Biochemist: A methionine sits on a strand in the middle of this site, close to a helix. The target is the beta-1,6-N-acetylglucosaminyltransferase of Lactobacillus delbrueckii, with this sequence: MKHAFLITAHSNWEQLKALLKQIDFPDHDIYVHIDAKAKKYPKAELETVTQYSKVRIYSNFKVYWGGYTQTLAQLQLFKEAFNNGPYDYYHMMSGGIFSWSITKNSIYFLKRTRAKNYRV

The starting design is a 70-residue minibinder: MKRNLRVVRHIELPDGEIREVEARFDGGDLVVRIRDEDGEREYRMGDAVPAREMVAVLRIALEFAKEANQ

A model of the two together, with the target as the first chain:
Amino acid sequence: MKHAFLITAHSNWEQLKALLKQIDFPDHDIYVHIDAKAKKYPKAELETVTQYSKVRIYSNFKVYWGGYTQTLAQLQLFKEAFNNGPYDYYHMMSGGIFSWSITKNSIYFLKRTRAKNYRV
Amino acid sequence: MKRNLRVVRHIELPDGEIREVEARFDGGDLVVRIRDEDGEREYRMGDAVPAREMVAVLRIALEFAKEANQ
Repeated sequence: MKHAFLITAHSNWEQLKALLKQIDFPDHDIYVHIDAKAKKYPKAELETVTQYSKVRIYSNFKVYWGGYTQTLAQLQLFKEAFNNGPYDYYHMMSGGIFSWSITKNSIYFLKRTRAKNYRV
Repeated sequence: MKRNLRVVRHIELPDGEIREVEARFDGGDLVVRIRDEDGEREYRMGDAVPAREMVAVLRIALEFAKEANQ
């Protein structure tokens, strides 16, 4: 089954690299939106940190916390994933303190997914 | 800030069926609940969302963000 991971980020690039490594798996594709306010980020490292998963990066607009633009970033990533699909599952993830809590839960879920077939 | 914000909509999915879709914060996480005749399911950030339901999840997340910014 194919999974698309739709990840927004604005800082903490080492944590982002760690996340990409943890979700790296055959049939996992990764779509990252980097907040344009970040101006510089380690694009080459992010694109090559995975062994199996393809990483696609977009940094076309600024994102402000708690708002509409964070949802727009996820929507853009979904549109890109849909156009490159099909995928069976989509995962929405974001950076920041809340993202870390969600990311840990997602990693746990993915480990269970690799061990089981899902009914859809 | 509306910390108890809860947004509920009835959303038609691509299969033509209408779902009750809710977005709320729960313990600082955005939670989306989808209910139909066969039951309900909840999605948190990072959970695997089946492709057939992703449009509903994104639409309710957008509606929630609009309400949260008022």

Structural biologist: All the structures and binding outcomes here are computed, with no experiment behind them. Each mutant carries substitutions in the binder and is compared with the parent, the best design so far.

Biochemist: Val49 makes a backbone hydrogen bond with target Tyr90, and Met54 rests against target Phe78, Tyr90 and Met92. Does Val49Ala/Met54Phe make the binder stickier?

Structural biologist: No, it is predicted to be far less sticky, with no reliable pose. A rigid ring may fit poorly where methionine bends, though trimming the valine could also matter.

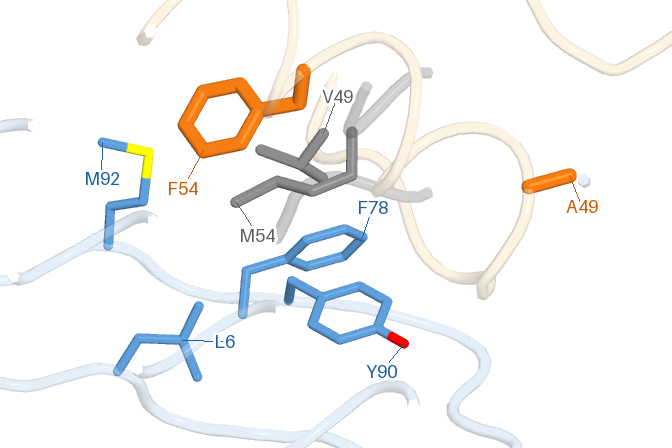
Val49Ala/Met54Phe on the parent's pose, with old side chains gray, new ones orange, and target residues including Phe78, Tyr90 and Met92 blue. The close-ups each come from a single predicted structure, whose polar contacts are dashed; the text goes by what most predictions agree on, which may be fewer bonds.

Biochemist: Met45 touches target Met92, Met93 and Ile102, while Leu58 touches target Gln74, Phe78 and Met92. With Met45Val/Leu58Arg, do we lose affinity?

Structural biologist: Yes, predicted affinity falls sharply, and the binder's placement becomes uncertain. Either a shorter side chain or a new charge could spoil this largely oily contact.

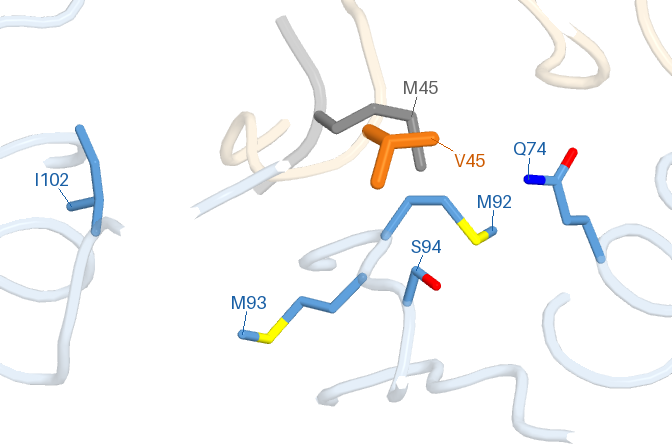
Met45Val near target Met92, Met93 and Ile102.

Biochemist: Asp29 grazes target Ile102, which Met45 also contacts. Is Asp29Asn/Met45Ile expected to increase affinity?

Structural biologist: Yes, a large increase is expected, and this becomes the parent. Asn29 brushes target Phe98, and Ile45 lies against target Met92 and Met93. Isoleucine may offer hydrophobic contact with less flexibility, but removing the charge could contribute too.

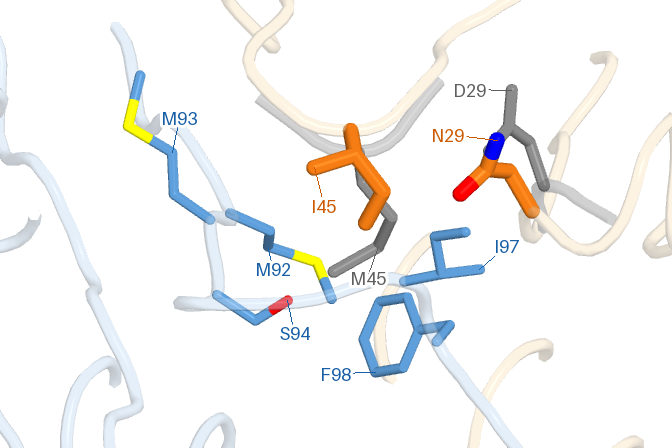
Asp29Asn/Met45Ile, with the binders overlaid, near target Met92, Met93 and Phe98.

Biochemist: Met54 lies against target Phe78, Tyr90 and Met92, and Asn69 skims target Gly66 and Tyr68. How does Met54Ala/Asn69Ser bind compared with the parent?

Structural biologist: Far more weakly in the prediction, with no dependable pose. Alanine may leave a cavity, although the substitutions aren't tested separately.

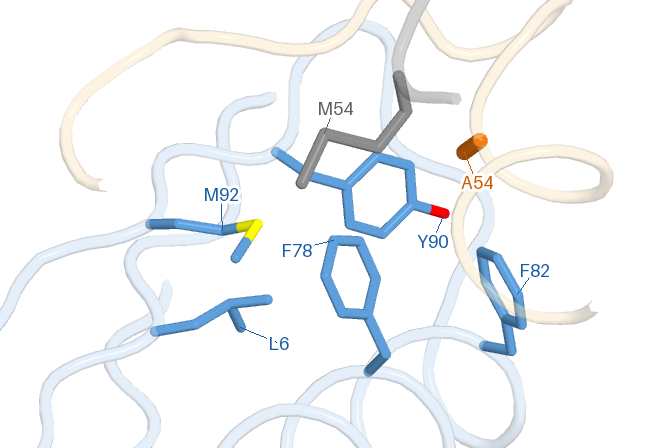
Met54Ala near target Phe78, Tyr90 and Met92.

Biochemist: Ala48 contacts target Tyr89, and Lys66 contacts target Tyr68. Would you keep Ala48Val/Lys66Leu or drop it?

Structural biologist: Drop it; predicted binding suffers badly. Both substitutions add hydrophobic surface, but without a trustworthy pose the contacts can't explain the loss.

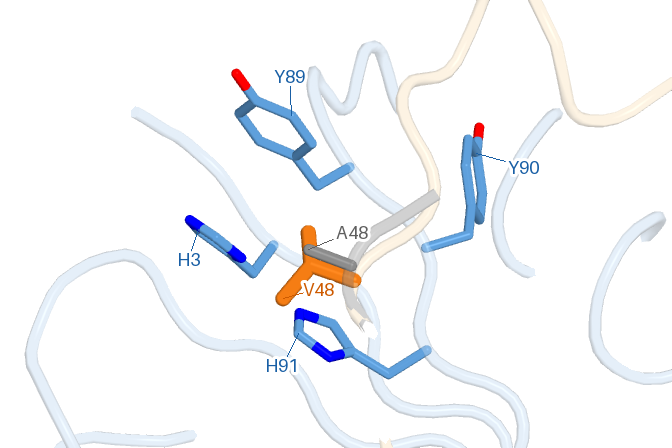
Ala48Val on the parent's pose, near target Tyr89 and His91.

Biochemist: Pro50 leans on target Tyr89, and Asn69 just reaches target Gly66 and Tyr68. Does Pro50Ala/Asn69Gln make the binder stickier?

Structural biologist: No, it is modelled as much less sticky and has no settled placement. Proline may hold the backbone in shape where the binder's strand meets its helix.

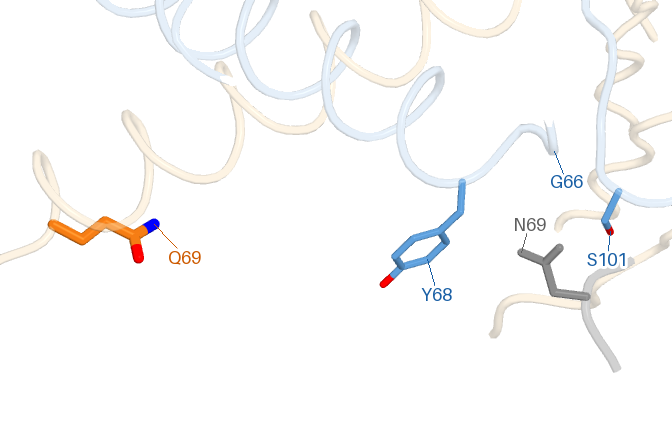
Asn69Gln on the parent's pose, near target Gly66 and Tyr68.

Biochemist: If we put charges at those same contacts with Pro50Arg/Asn69Glu, do we lose affinity?

Structural biologist: Yes, computed affinity falls steeply, again without a credible pose. That fits a need for proline, but both mutants also replace Asn69, so the cause stays open.

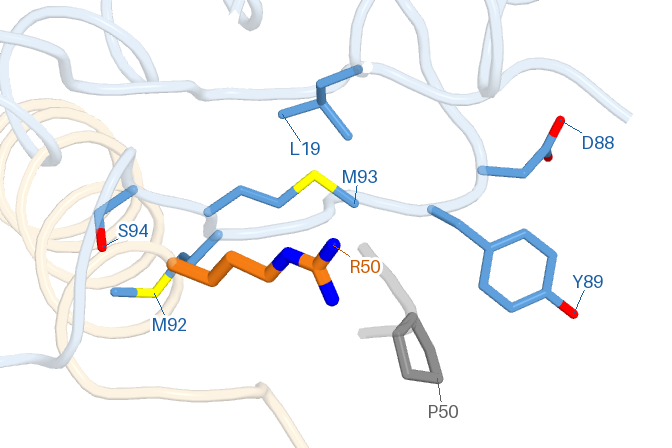
Pro50Arg on the parent's pose, with target Asp88 and Tyr89.

Biochemist: Gly46 hydrogen-bonds through its backbone to target His91 and Met92, and Ala61 grazes target Thr71. Is Gly46Ile/Ala61Met expected to increase affinity?

Structural biologist: No; a large decrease is expected, and no clear pose emerges. My inference is that a branched side chain in place of glycine obstructs the pairing of binder and target strands.

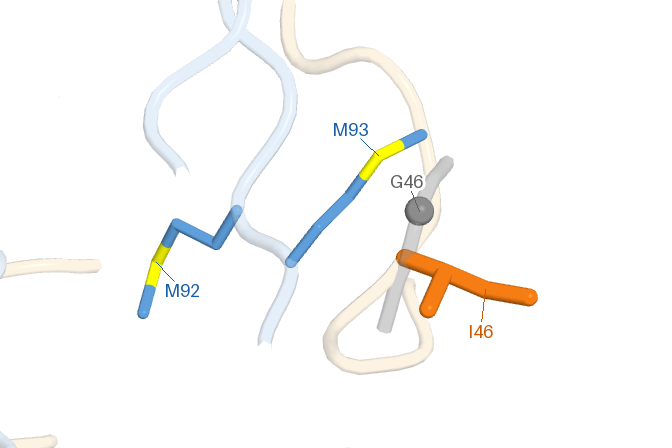
Gly46Ile on the parent's pose, near target Met92 and Met93.

Biochemist: Met54 contacts target Phe78, Tyr90 and Met92, Val55 shares that phenylalanine, and Ala61 skims target Thr71. How does Met54Ala/Val55Tyr/Ala61Met compare with the parent?

Structural biologist: It is predicted to bind more tightly and becomes the parent. The pose shifts: Ala54 meets target Phe78, Phe82 and Tyr90, Tyr55 meets target Phe82, and Met61 reaches target Gln74 and Leu75. Binder Asp47 gains a backbone hydrogen bond with target Met92, while Gly46 loses its bond to target His91.

Met54Ala and Ala61Met each appear in a losing mutant, so context seems to matter. Perhaps alanine lets the helix resettle when larger residues supply contact elsewhere.

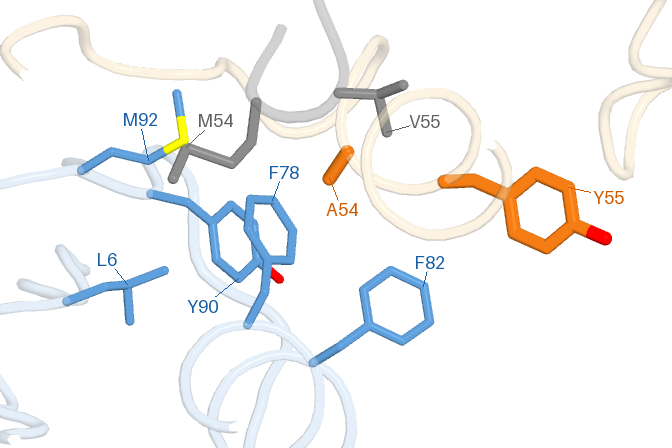
Met54Ala/Val55Tyr near target Phe78, Phe82 and Tyr90.

Biochemist: Arg19 has no lasting target contact, while Ile45 now touches target Gln74, Met92, Met93 and Ser94. Would you keep Arg19Leu/Ile45Asp?

Structural biologist: Drop it; modelled binding suffers greatly. Leu19 makes no steady contact either. Asp45 hydrogen-bonds to target Ser94 but leaves target Gln74 and Met92. Those bonds probably don't repay the lost packing and the cost of stripping water from a carboxylate.

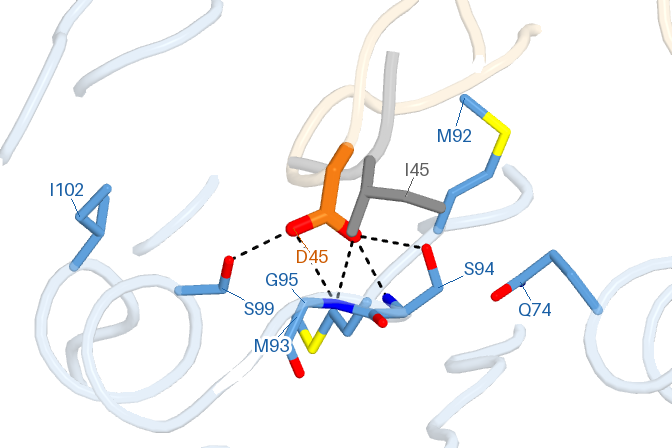
Ile45Asp near target Gln74, Met92, Met93 and Ser94.

Biochemist: Arg44 brushes target Met92, and Ala48 sits against target His91 and Phe109. Does Arg44Phe/Ala48Trp make the binder stickier?

Structural biologist: No, far less sticky, by prediction. Phe44 remains a glancing contact, and Trp48 keeps alanine's partners while adding target Tyr89. The contacts don't explain the loss, though crowding beside the paired strands is possible.

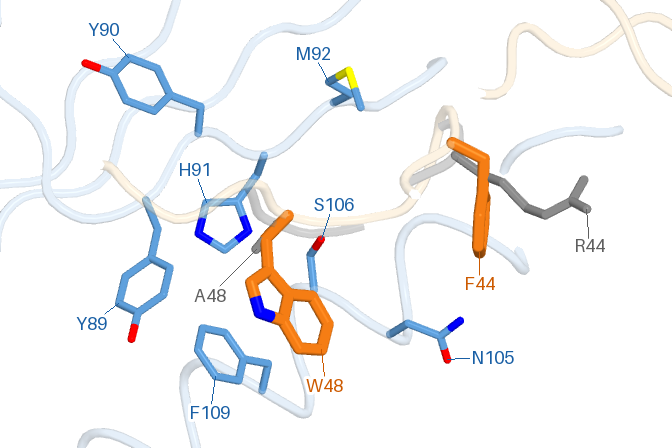
Arg44Phe/Ala48Trp near target Tyr89, His91, Met92 and Phe109.

Biochemist: Phe25 covers target Gly67, and Ala48 again starts against target His91 and Phe109. With Phe25Leu/Ala48Pro, do we lose affinity?

Structural biologist: Yes, predicted affinity falls. Leu25 loses steady contact, and Pro48 retains only target His91. Asp47 loses its backbone bond to target Met92, and Val49 leaves target Phe78. Proline plausibly distorts the strand, though the missing phenyl ring may also count.

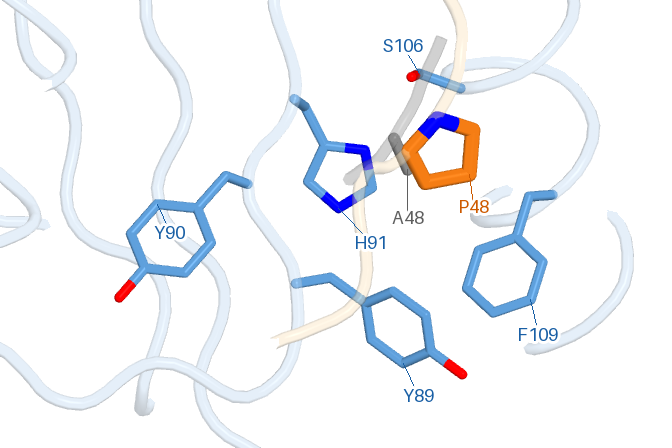
Ala48Pro near target Tyr89, His91 and Phe109.

Biochemist: Asn29 now has no stable target contact, and Ile45 lies against target Gln74 and Met92 through Ser94. Is Asn29Thr/Ile45Asp expected to increase affinity?

Structural biologist: No; a decrease is expected. Thr29 gains no steady contact, and Asp45 again bonds to target Ser94 while leaving target Met92. Ala54 and Tyr55 also lose target Phe82. Aspartate losing alongside a different substitution strengthens the case for a hydrophobic residue here.

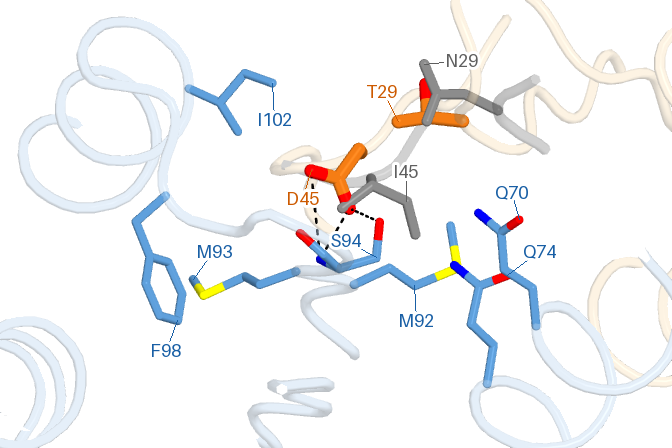
Asn29Thr/Ile45Asp near target Met93, Ser94 and Ile102.

Biochemist: Val21 makes no persistent target contact, and Leu62 touches target Leu75. How does Val21Ala/Leu62Met compare with the parent?

Structural biologist: It is computed to bind more tightly and becomes the parent. Met62 spans target Leu75 and Lys79, Ala48 regains target Tyr89, and Asn69 settles against target Tyr68. Methionine's longer reach may help, although Ala21, still off the interface, could act through the binder's fold.

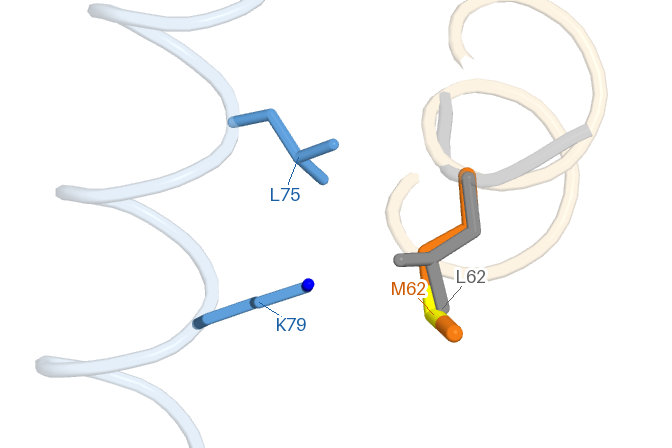
Leu62Met near target Leu75 and Lys79.

Biochemist: Gly46 pairs with the backbone of target Met92, and Ala65 touches target Tyr68. Would you keep Gly46Trp/Ala65Phe?

Structural biologist: Drop it; predicted binding suffers severely, and the pose is unresolved. Either ring could be too large, and the earlier Gly46Ile mutant also suggests little room at the glycine.

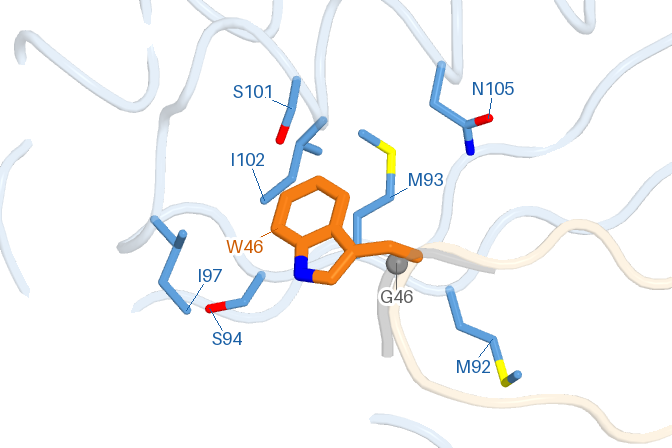
Gly46Trp near target Met92, Met93 and Ile102.

Biochemist: Tyr55 rests on target Phe82, and Ala65 on target Tyr68. Does Tyr55Phe/Ala65Pro make the binder stickier?

Structural biologist: No, it is predicted to be less sticky. Phe55 keeps target Phe82, while Pro65 contacts target Leu72 in place of Tyr68. Proline lacks the amide hydrogen a helix uses, so I suspect it more than the missing hydroxyl.

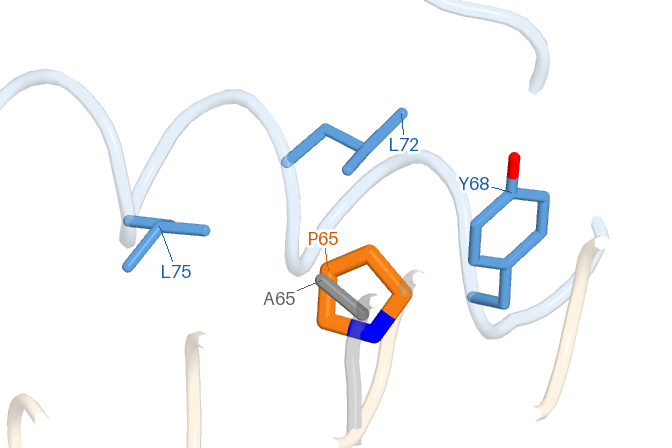
Ala65Pro near target Tyr68 and Leu72.

Biochemist: Asp47 pairs with the backbone of target Met92, Leu58 touches target Phe78, Lys79 and Phe82, and Met62 touches target Leu75 and Lys79. With Asp47Glu/Leu58Met/Met62Gln, do we lose affinity?

Structural biologist: Yes, modelled affinity falls. Glu47 and Met58 preserve the old contacts, but Gln62 loses target Lys79, and binder Phe64 loses target Thr71. A polar amide may suit this helix face less well than methionine, though its effect isn't isolated.

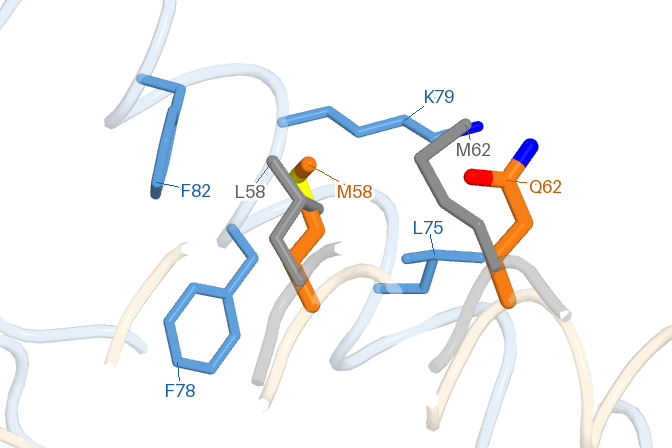
Leu58Met/Met62Gln near target Leu75, Phe78, Lys79 and Phe82.

Biochemist: Which design comes out best overall?

Structural biologist: The one carrying Val21Ala/Asp29Asn/Met45Ile/Met54Ala/Val55Tyr/Ala61Met/Leu62Met. It is predicted to bind far better than the starting design, with a confidently modelled interface. Its sequence is: MKRNLRVVRHIELPDGEIREAEARFDGGNLVVRIRDEDGEREYRIGDAVPAREAYAVLRIMMEFAKEANQ

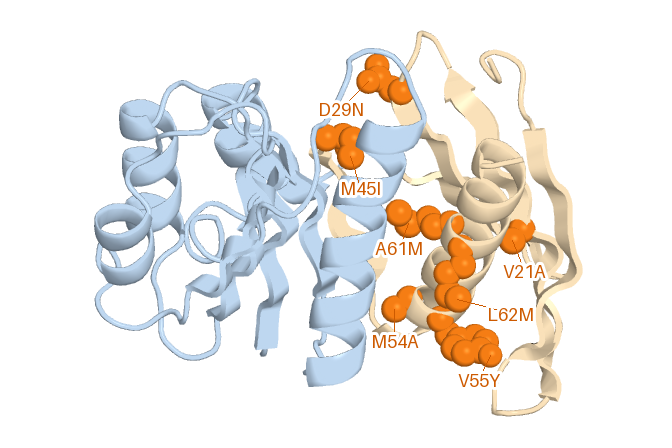
The whole final complex, with the target pale blue, the binder pale orange and side chains that differ from the start as orange spheres.

Biochemist: So what does this target want from a binder?

Structural biologist: The predictions favor a paired strand beside a largely hydrophobic helix. The backbones of binder Gly46 and Asp47 bond to target Met92, Val49 to target Tyr90, and Ala51 to target Asp88. Along that stretch of the binder, they favor isoleucine at 45 against the target's methionines, glycine at 46, a small alanine at 48 and proline at 50.

On the binder's helix, they favor small Ala54 in combination with aromatic Tyr55 and long Met61. Ala54, Tyr55 and Leu58 cover the patch around target Phe78 and Phe82, Met61 and Met62 meet target Leu75, and Ala65 and Asn69 lie against target Tyr68.

The predictions argue against aspartate at binder position 45, bulk at 46 or 48, and proline at 48 or 65, though each of those comes with other substitutions. Above all, they favor preserving the strand pairing and fitting nonpolar side chains around it, since an extra hydrogen bond or a bigger ring can accompany weaker predicted binding.